Designing a minibinder against Collinsella HPr

The target is the phosphocarrier protein HPr from an unclassified Collinsella.

Target sequence: MQTFVYEITDPAGLHARPATSIAAEASRWPCEIIVALDRTRDRVSACDLMGLMGLDARQGDRLQVSADGSRASEALASLLPVFDF

Starting binder, 93 residues: SPFEVIDESGKKARAIAKYYIDEDDDDDDDDNGFWAPIRVGGKLIGIFIPYKLIKPDYLNKPFETTDNLGRKWRVIIVEINPDNTIIIIAEEI

Predicted structure:
Amino acid sequence: MQTFVYEITDPAGLHARPATSIAAEASRWPCEIIVALDRTRDRVSACDLMGLMGLDARQGDRLQVSADGSRASEALASLLPVFDF
Amino acid sequence: SPFEVIDESGKKARAIAKYYIDEDDDDDDDDNGFWAPIRVGGKLIGIFIPYKLIKPDYLNKPFETTDNLGRKWRVIIVEINPDNTIIIIAEEI
Repeated sequence: MQTFVYEITDPAGLHARPATSIAAEASRWPCEIIVALDRTRDRVSACDLMGLMGLDARQGDRLQVSADGSRASEALASLLPVFDF
Repeated sequence: SPFEVIDESGKKARAIAKYYIDEDDDDDDDDNGFWAPIRVGGKLIGIFIPYKLIKPDYLNKPFETTDNLGRKWRVIIVEINPDNTIIIIAEEI
């Protein structure tokens, strides 16, 4: 299993633009990629745009991103720059 | 408060990295780890830290790893905290 933790800097939080970019990039990969909100412990698929927005993640919140399997490394390496918001 | 130390090329950084621990059984698989997000020159990169090295036995012992762009880094873990943060010094090699 591989992970990263990202702290949101965007004043609007995990709004539609970053959520759309995350879902699009995550959907390119066959492995299951999970986004969890540290504050609430809620978990959603990174491919689920409505789930991502439903987290209600805000500026200063930490997102835990995880993937498992042989392509998990490639997936998270490619996803990391998409989380720059 | 942690601080950044940038050497002459911007290749060296001191950073705090947060990780989470899966409470499932960990084997000592080298592929298990996390990507530490670090800003270098305003750009967000991820440096891979194997979970097996997040132990007191490996404090202050350099190891080599890669970032998400395939670049090589020499990393030292200088502090491991109970809140699942580490302080690292990372230098691109």

All structures and outcomes here are computed predictions, and none has been tested by experiment.

Each variant is built on the best design so far, called the template. The first carries Tyr20Gln, at a binder loop position where tyrosine rests against the target's Thr3 and Gln64. Computationally, it binds less favorably than the template, which stays in place. Glutamine only grazes the target's Thr3, Gln64 and Ser66, and a new contact between binder Phe3 and target Glu7 does not compensate. A flat ring probably covers this surface better than a flexible chain.

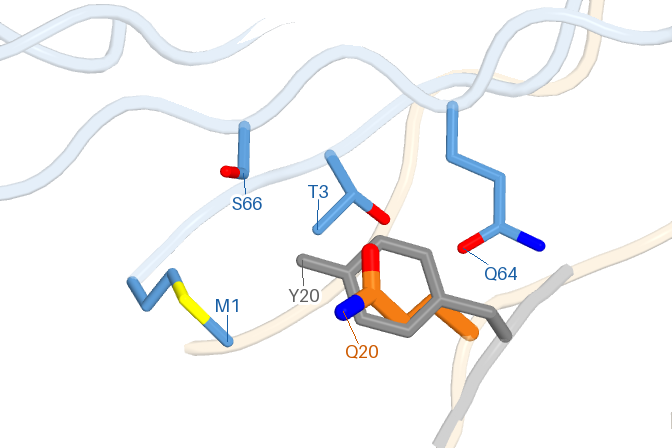
Tyr20Gln near target Met1, Thr3, Gln64 and Ser66, with the old side chain gray, the new one orange and target residues blue. Here and below, any dashes link polar atoms that lie close in one sampled model; the description keeps to bonds found in a majority of the models.

Arg39Glu changes a residue in the binder's third strand that forms a salt bridge with the target's Asp84. In this model, the edit leaves the binder far worse at binding, and it is dropped. No reliable bound arrangement emerges, so there are no new contacts to read. The likely cause is loss of the salt bridge, perhaps compounded by placing one negative charge opposite another.

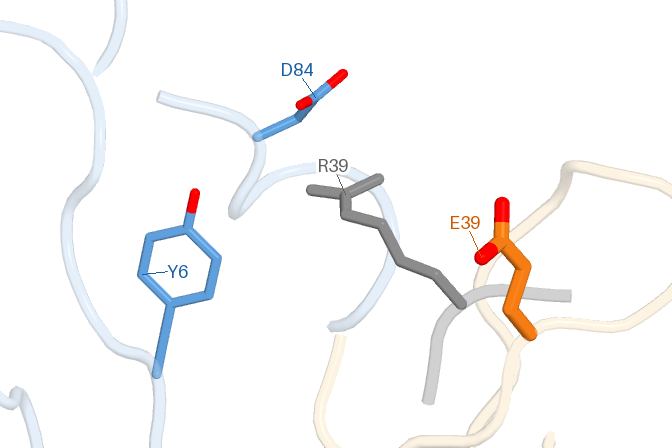
Arg39Glu, shown with target Tyr6 and Asp84.

Arg39Asn replaces the same partner of target Asp84 with a short, neutral side chain. Binding is expected to decrease sharply, and the template keeps its arginine. Again the model cannot place the binder with confidence. Since asparagine is uncharged, repulsion alone cannot explain both results, and the position seems to need arginine's positive charge, its reach, or both.

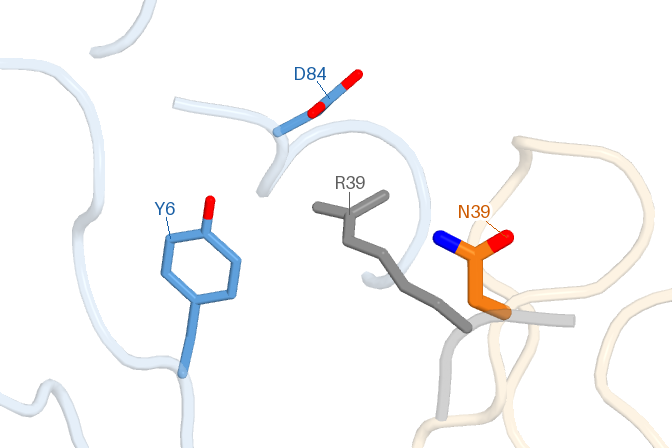
Arg39Asn, shown with target Tyr6 and Asp84.

Lys18Arg lies in the binder's second strand, where lysine leans on the target's Val5 and sits near the similarly charged target Arg62. This variant shows improved predicted binding and becomes the template. Arginine keeps the Val5 contact and now also lies against Arg62. Its flat guanidinium group spreads out the charge and can stack on another arginine, which may explain the gain. Elsewhere, binder Asn32 settles against target Met1, while binder Tyr20 stops packing on target Thr3.

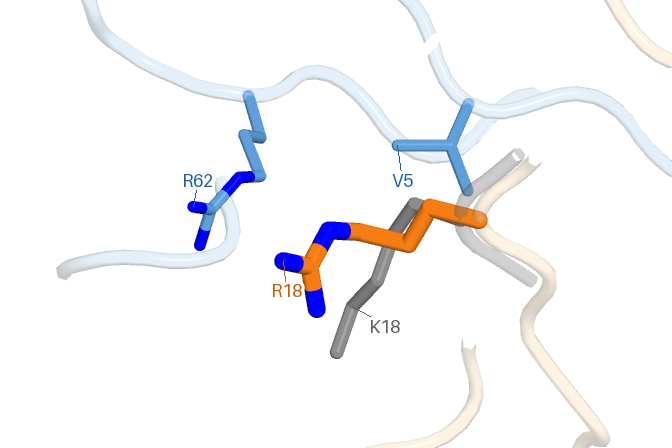
Lys18Arg beside target Val5 and Arg62.

Ile45Tyr is in the binder's fourth strand, where isoleucine just brushes the target's Leu80. Computationally, the variant binds much less favorably than the template and is set aside. Tyrosine makes no better contact, while binder Pro37 comes away from target Leu80 and binder Leu44 from target Asp84. The larger ring probably displaces neighbors that matter more to the interface than it does.

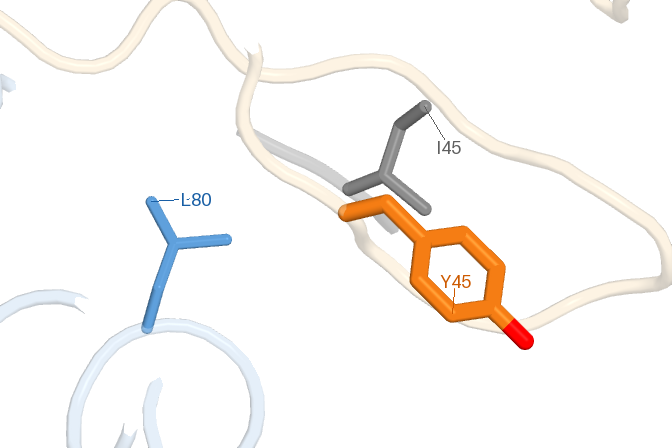
Ile45Tyr near target Leu80.

Arg18Trp replaces the arginine lying against the target's Val5 and Arg62. In this model, the edit appears to weaken binding, so arginine stays. Tryptophan touches both residues and removes the pairing of like charges, so the contacts do not explain the loss. With lysine also behind arginine, the site may prefer a long, flexible side chain with a flat, polar tip.

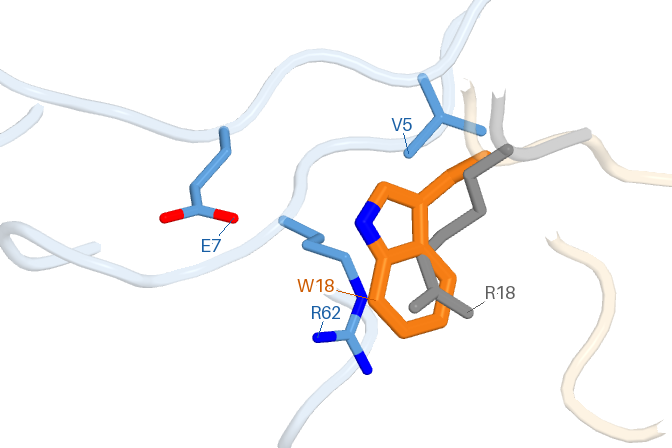
Arg18Trp among target Val5, Glu7 and Arg62.

Asp22Gln alters a binder loop residue that, in the template, only skims the target's Met1. Binding is expected to decrease, and the edit is not kept. Glutamine touches Met1 just as lightly, and binder Asn32 loses its packing there. The aspartate may help shape the loop, or its charge may suit the nearby target Arg43, although no salt bridge is seen.

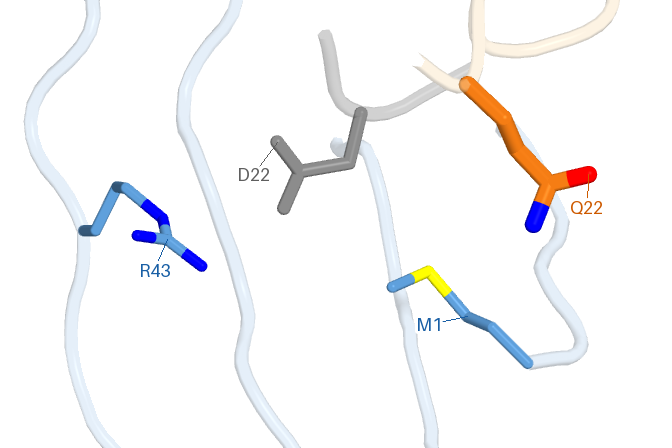
Asp22Gln near target Met1 and Arg43.

Asp22Ile puts a hydrophobic residue at the same spot on the fringe of target Met1. The variant shows reduced predicted binding, leaving the template unchanged. Isoleucine does pack against Met1, and binder Tyr20 regains its packing on target Thr3, but binder Asn32 again loses its own on Met1. Both a polar and a nonpolar replacement fall short, which suggests that aspartate's charge or its effect on the loop is worth more than the added contact.

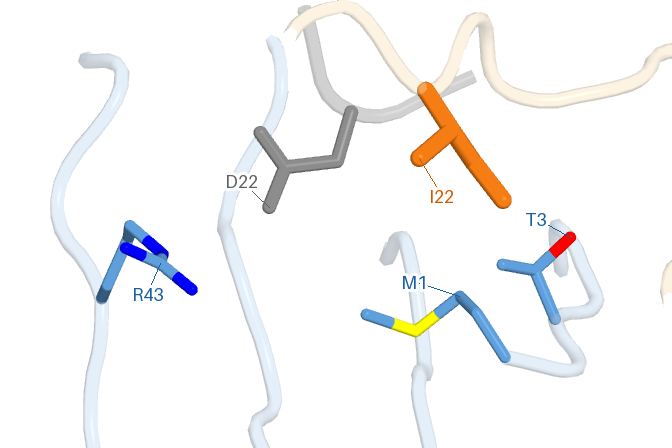
Asp22Ile with target Met1, Thr3 and Arg43.

Asn32Tyr changes a binder loop residue that touches the target's Met1 and hydrogen-bonds to its backbone. Computationally, this variant compares unfavorably with the template and is dropped. Tyrosine still lies against Met1, but the hydrogen bond goes, as do the backbone bonds from binder Asp31 to target Gln2 and from binder Gly33 to target Met1. The small amide probably holds this stretch in line with the start of the target chain.

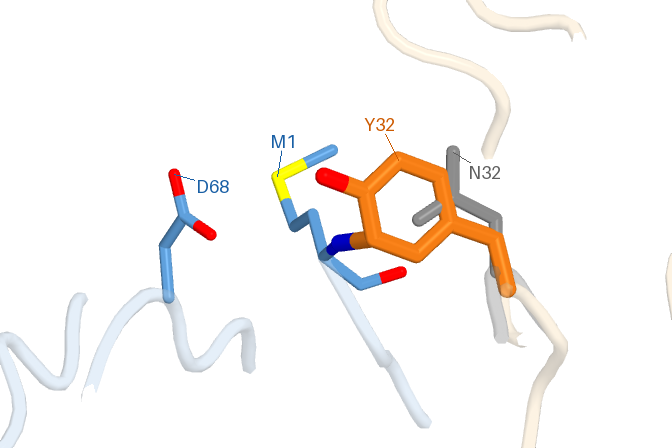
Asn32Tyr with target Met1 and Asp68.

Phe34Leu sits in the binder's third strand, where phenylalanine makes only glancing contact with the target's Thr3. In this model, the edit leaves the binder worse at binding, and phenylalanine is retained. Leucine makes the same slight contact, so the interface offers no explanation. The ring may instead support the binder's own fold.

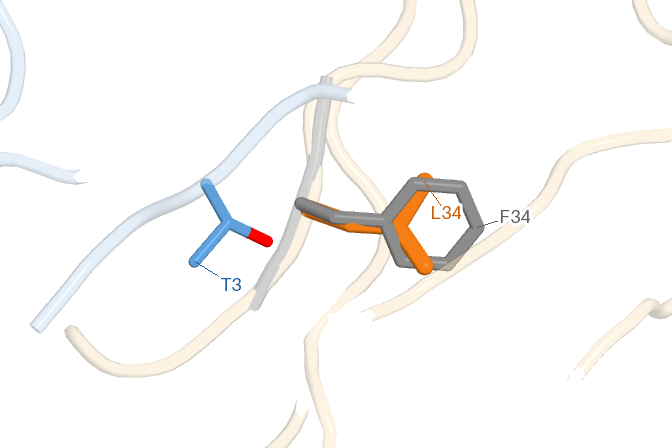
Phe34Leu near target Thr3.

Leu44Gln replaces a residue in the binder's fourth strand that nestles against the target's Tyr6 and Asp84. Binding is expected to fall steeply, so the template stands. Glutamine only brushes the target's Tyr6, Leu80 and Phe83. Binder Pro37 also loses target Leu80, although binder Trp35 and Asn68 move onto it. A polar amide is probably a poor match for this largely hydrophobic patch.

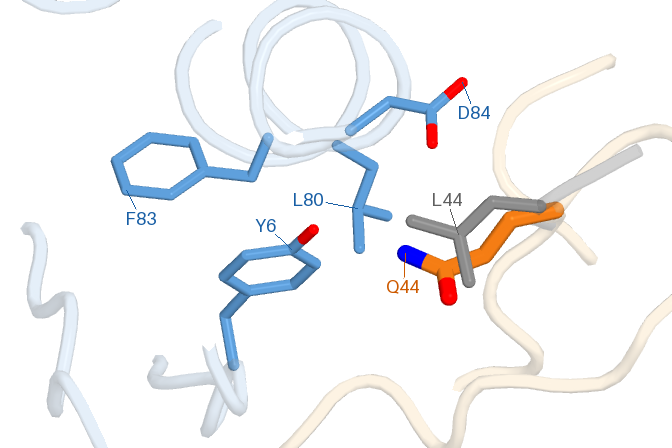
Leu44Gln among target Tyr6, Leu80, Phe83 and Asp84.

Tyr19Val is in the binder's second strand, where tyrosine scarcely reaches the target's Val5. The variant shows greatly reduced predicted binding and is discarded. The model finds no dependable placement for it. Losing so slight a contact can hardly account for this, so the tyrosine may be bracing the binder's binding face.

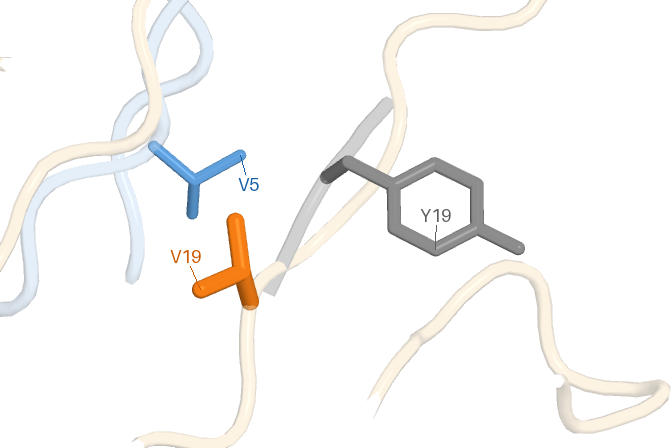
Tyr19Val near target Val5, with the variant laid onto the template's pose.

Pro37Leu changes a residue in the binder's third strand that rests on the target's Leu80. Computationally, the variant binds more favorably and becomes the template, carrying Arg18 with it. Leucine keeps Leu80 and also reaches the target's Phe4 and Tyr6. Binder Asn68 gains contact with target Leu80, while binder Asn32 gives up its packing on target Met1. Leucine probably fills the hydrophobic space between the target's strand and helix, and replacing proline may also make the binder's strand more regular.

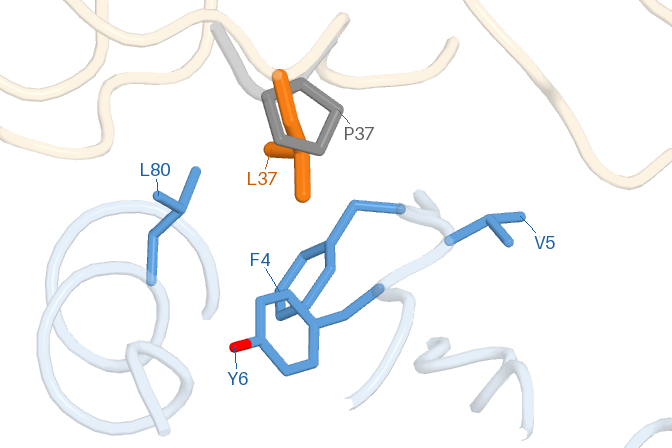
Pro37Leu among target Phe4, Val5, Tyr6 and Leu80.

Phe3Tyr adds a hydroxyl to a residue in the binder's first strand that has no consistent contact with the target. In this model, the binder is no better or worse at binding, and the template is unchanged. Tyrosine lies against target Tyr6 and hydrogen-bonds to the backbone of target Glu7, and binder Pro2 meets target Thr9. These peripheral contacts may gain only as much as they cost in displaced water and lost flexibility.

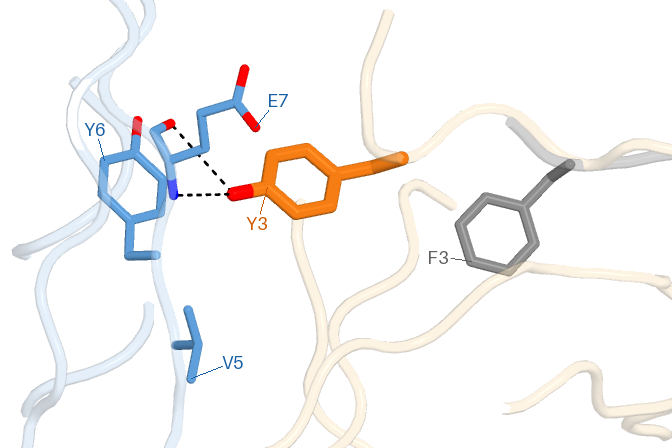
Phe3Tyr with target Val5, Tyr6 and Glu7, with the old binder laid onto the new pose.

Pro2Glu sits in the loop at the start of the binder, where proline makes no lasting contact with the target. Binding is expected to stay level, and the edit is not carried forward. Glutamate finds no steady partner either, which probably explains why the change matters so little.

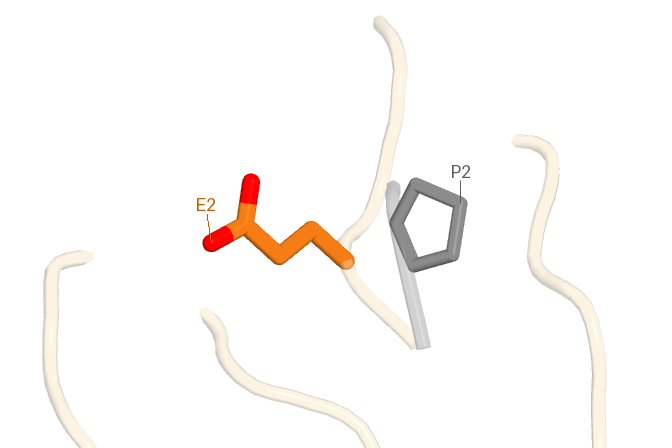
Pro2Glu, with no target residue close enough to be drawn.

Tyr20His returns to the binder tyrosine that now packs on the target's Gln64. The variant shows essentially unchanged predicted binding, so tyrosine stays. Histidine keeps that packing, adds a hydrogen bond to Gln64 and makes a backbone hydrogen bond with target Thr3. Taken with the earlier glutamine variant, this suggests that an aromatic ring is the useful feature and that extra polar contacts add little.

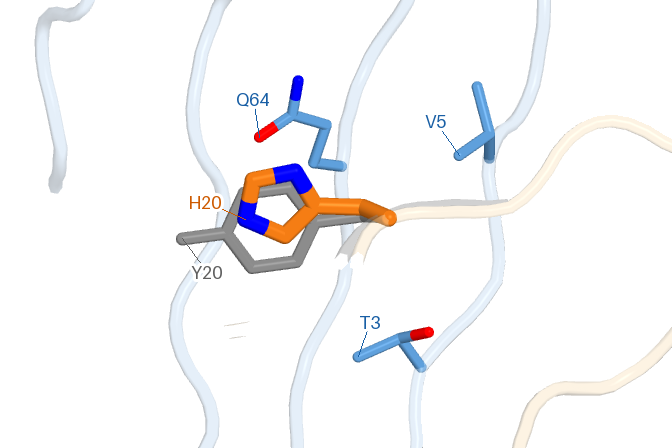
Tyr20His with target Thr3, Val5 and Gln64.

Tyr19Ala removes the binder ring that lightly touches the target's Val5. Computationally, the variant binds less favorably than the template and is not kept. Alanine has no steady contact, and its neighbors shift: binder Arg18 leaves the target's Val5 and Arg62, and binder Tyr20 moves onto them from target Gln64. This supports the idea that Tyr19 positions the residues on either side of it.

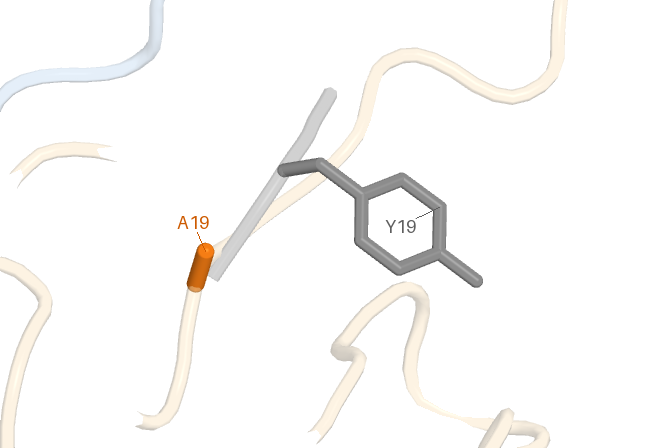
Tyr19Ala, with the old binder laid onto the new pose and no target residue close enough to be drawn.

Tyr19Glu places a negative charge at that same position near target Val5. In this model, the binder becomes far worse at binding, and the template holds. Glutamate packs on the target's Val5 and Gln64 but comes close to the negatively charged target Asp38. Binder Arg18 loses target Val5, and binder Trp35 loses target Ala77. Repulsion may contribute, but valine and alanine also do worse, so the common cause is probably loss of the tyrosine's structural support.

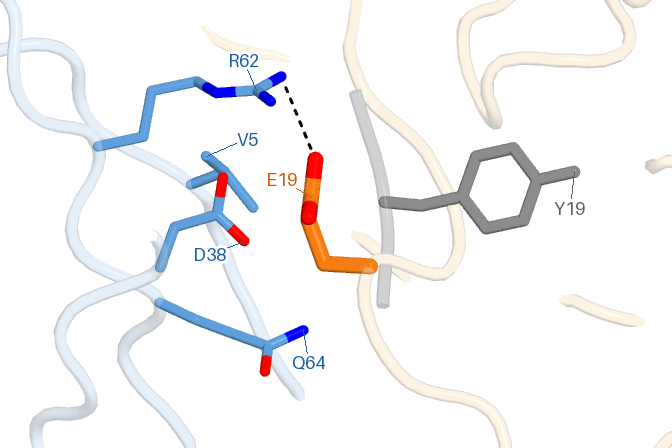
Tyr19Glu with target Val5, Asp38, Arg62 and Gln64, with the old binder laid onto the new pose.

Asp25Val falls in the binder's long acidic loop, where aspartate lies against the target's Met1. Binding is expected to increase, and this variant becomes the template. Valine keeps the Met1 contact, while binder Trp35 loses its packing on target Ala77. No contact is added, but a nonpolar side chain plausibly suits methionine better than a carboxylate, which is costly to shield from water.

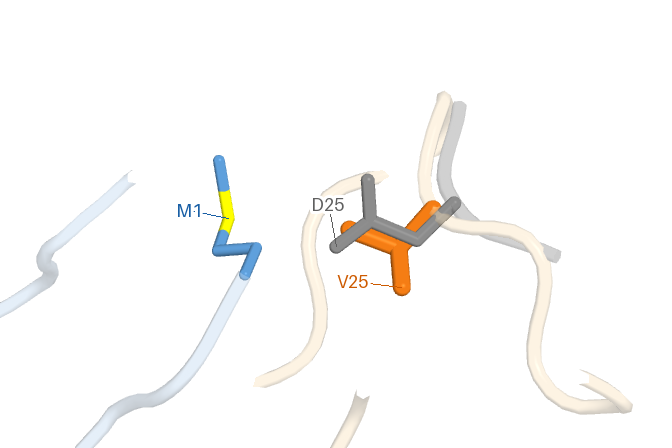
Asp25Val beside target Met1.

The best design overall combines Lys18Arg, Pro37Leu and Asp25Val. It is predicted to bind far better than the starting binder, and its interface is modelled with confidence.

Final sequence: SPFEVIDESGKKARAIARYYIDEDVDDDDDDNGFWALIRVGGKLIGIFIPYKLIKPDYLNKPFETTDNLGRKWRVIIVEINPDNTIIIIAEEI

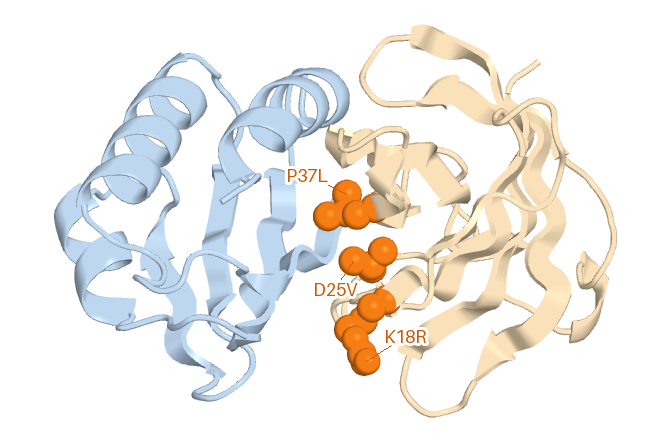
The final complex, with the target pale blue, the binder pale orange and the side chains that differ from the start as orange spheres.

The predictions favor a binder that pairs its backbone with the start of the target chain. Binder Asp31, Asn32, Gly33 and Trp35 hydrogen-bond along the target's Met1, Gln2 and Thr3, supported by binder Phe48 on Gln2 and binder Tyr51 on Thr3, although only Asn32 of these was varied. The target's Phe4, Tyr6, Leu76 and Leu80 form a hydrophobic patch, met by binder Trp35 and by leucines at 37 and 44. Target Asp84 calls for arginine at binder position 39. Arginine at binder position 18 suits target Val5 and Arg62, tyrosine or histidine at 20 suits target Gln64, and valine at 25 suits target Met1.

The predictions also favor keeping binder Tyr19, Asp22, Phe34 and Ile45, even though they hardly touch the target. They weigh against removing the charge at 39, putting a polar residue at 44, or introducing bulky rings at 18, 32 or 45. The edits at binder positions 2 and 3 bring no predicted benefit, and the clearest gains come from better matching side chains that already touch the target.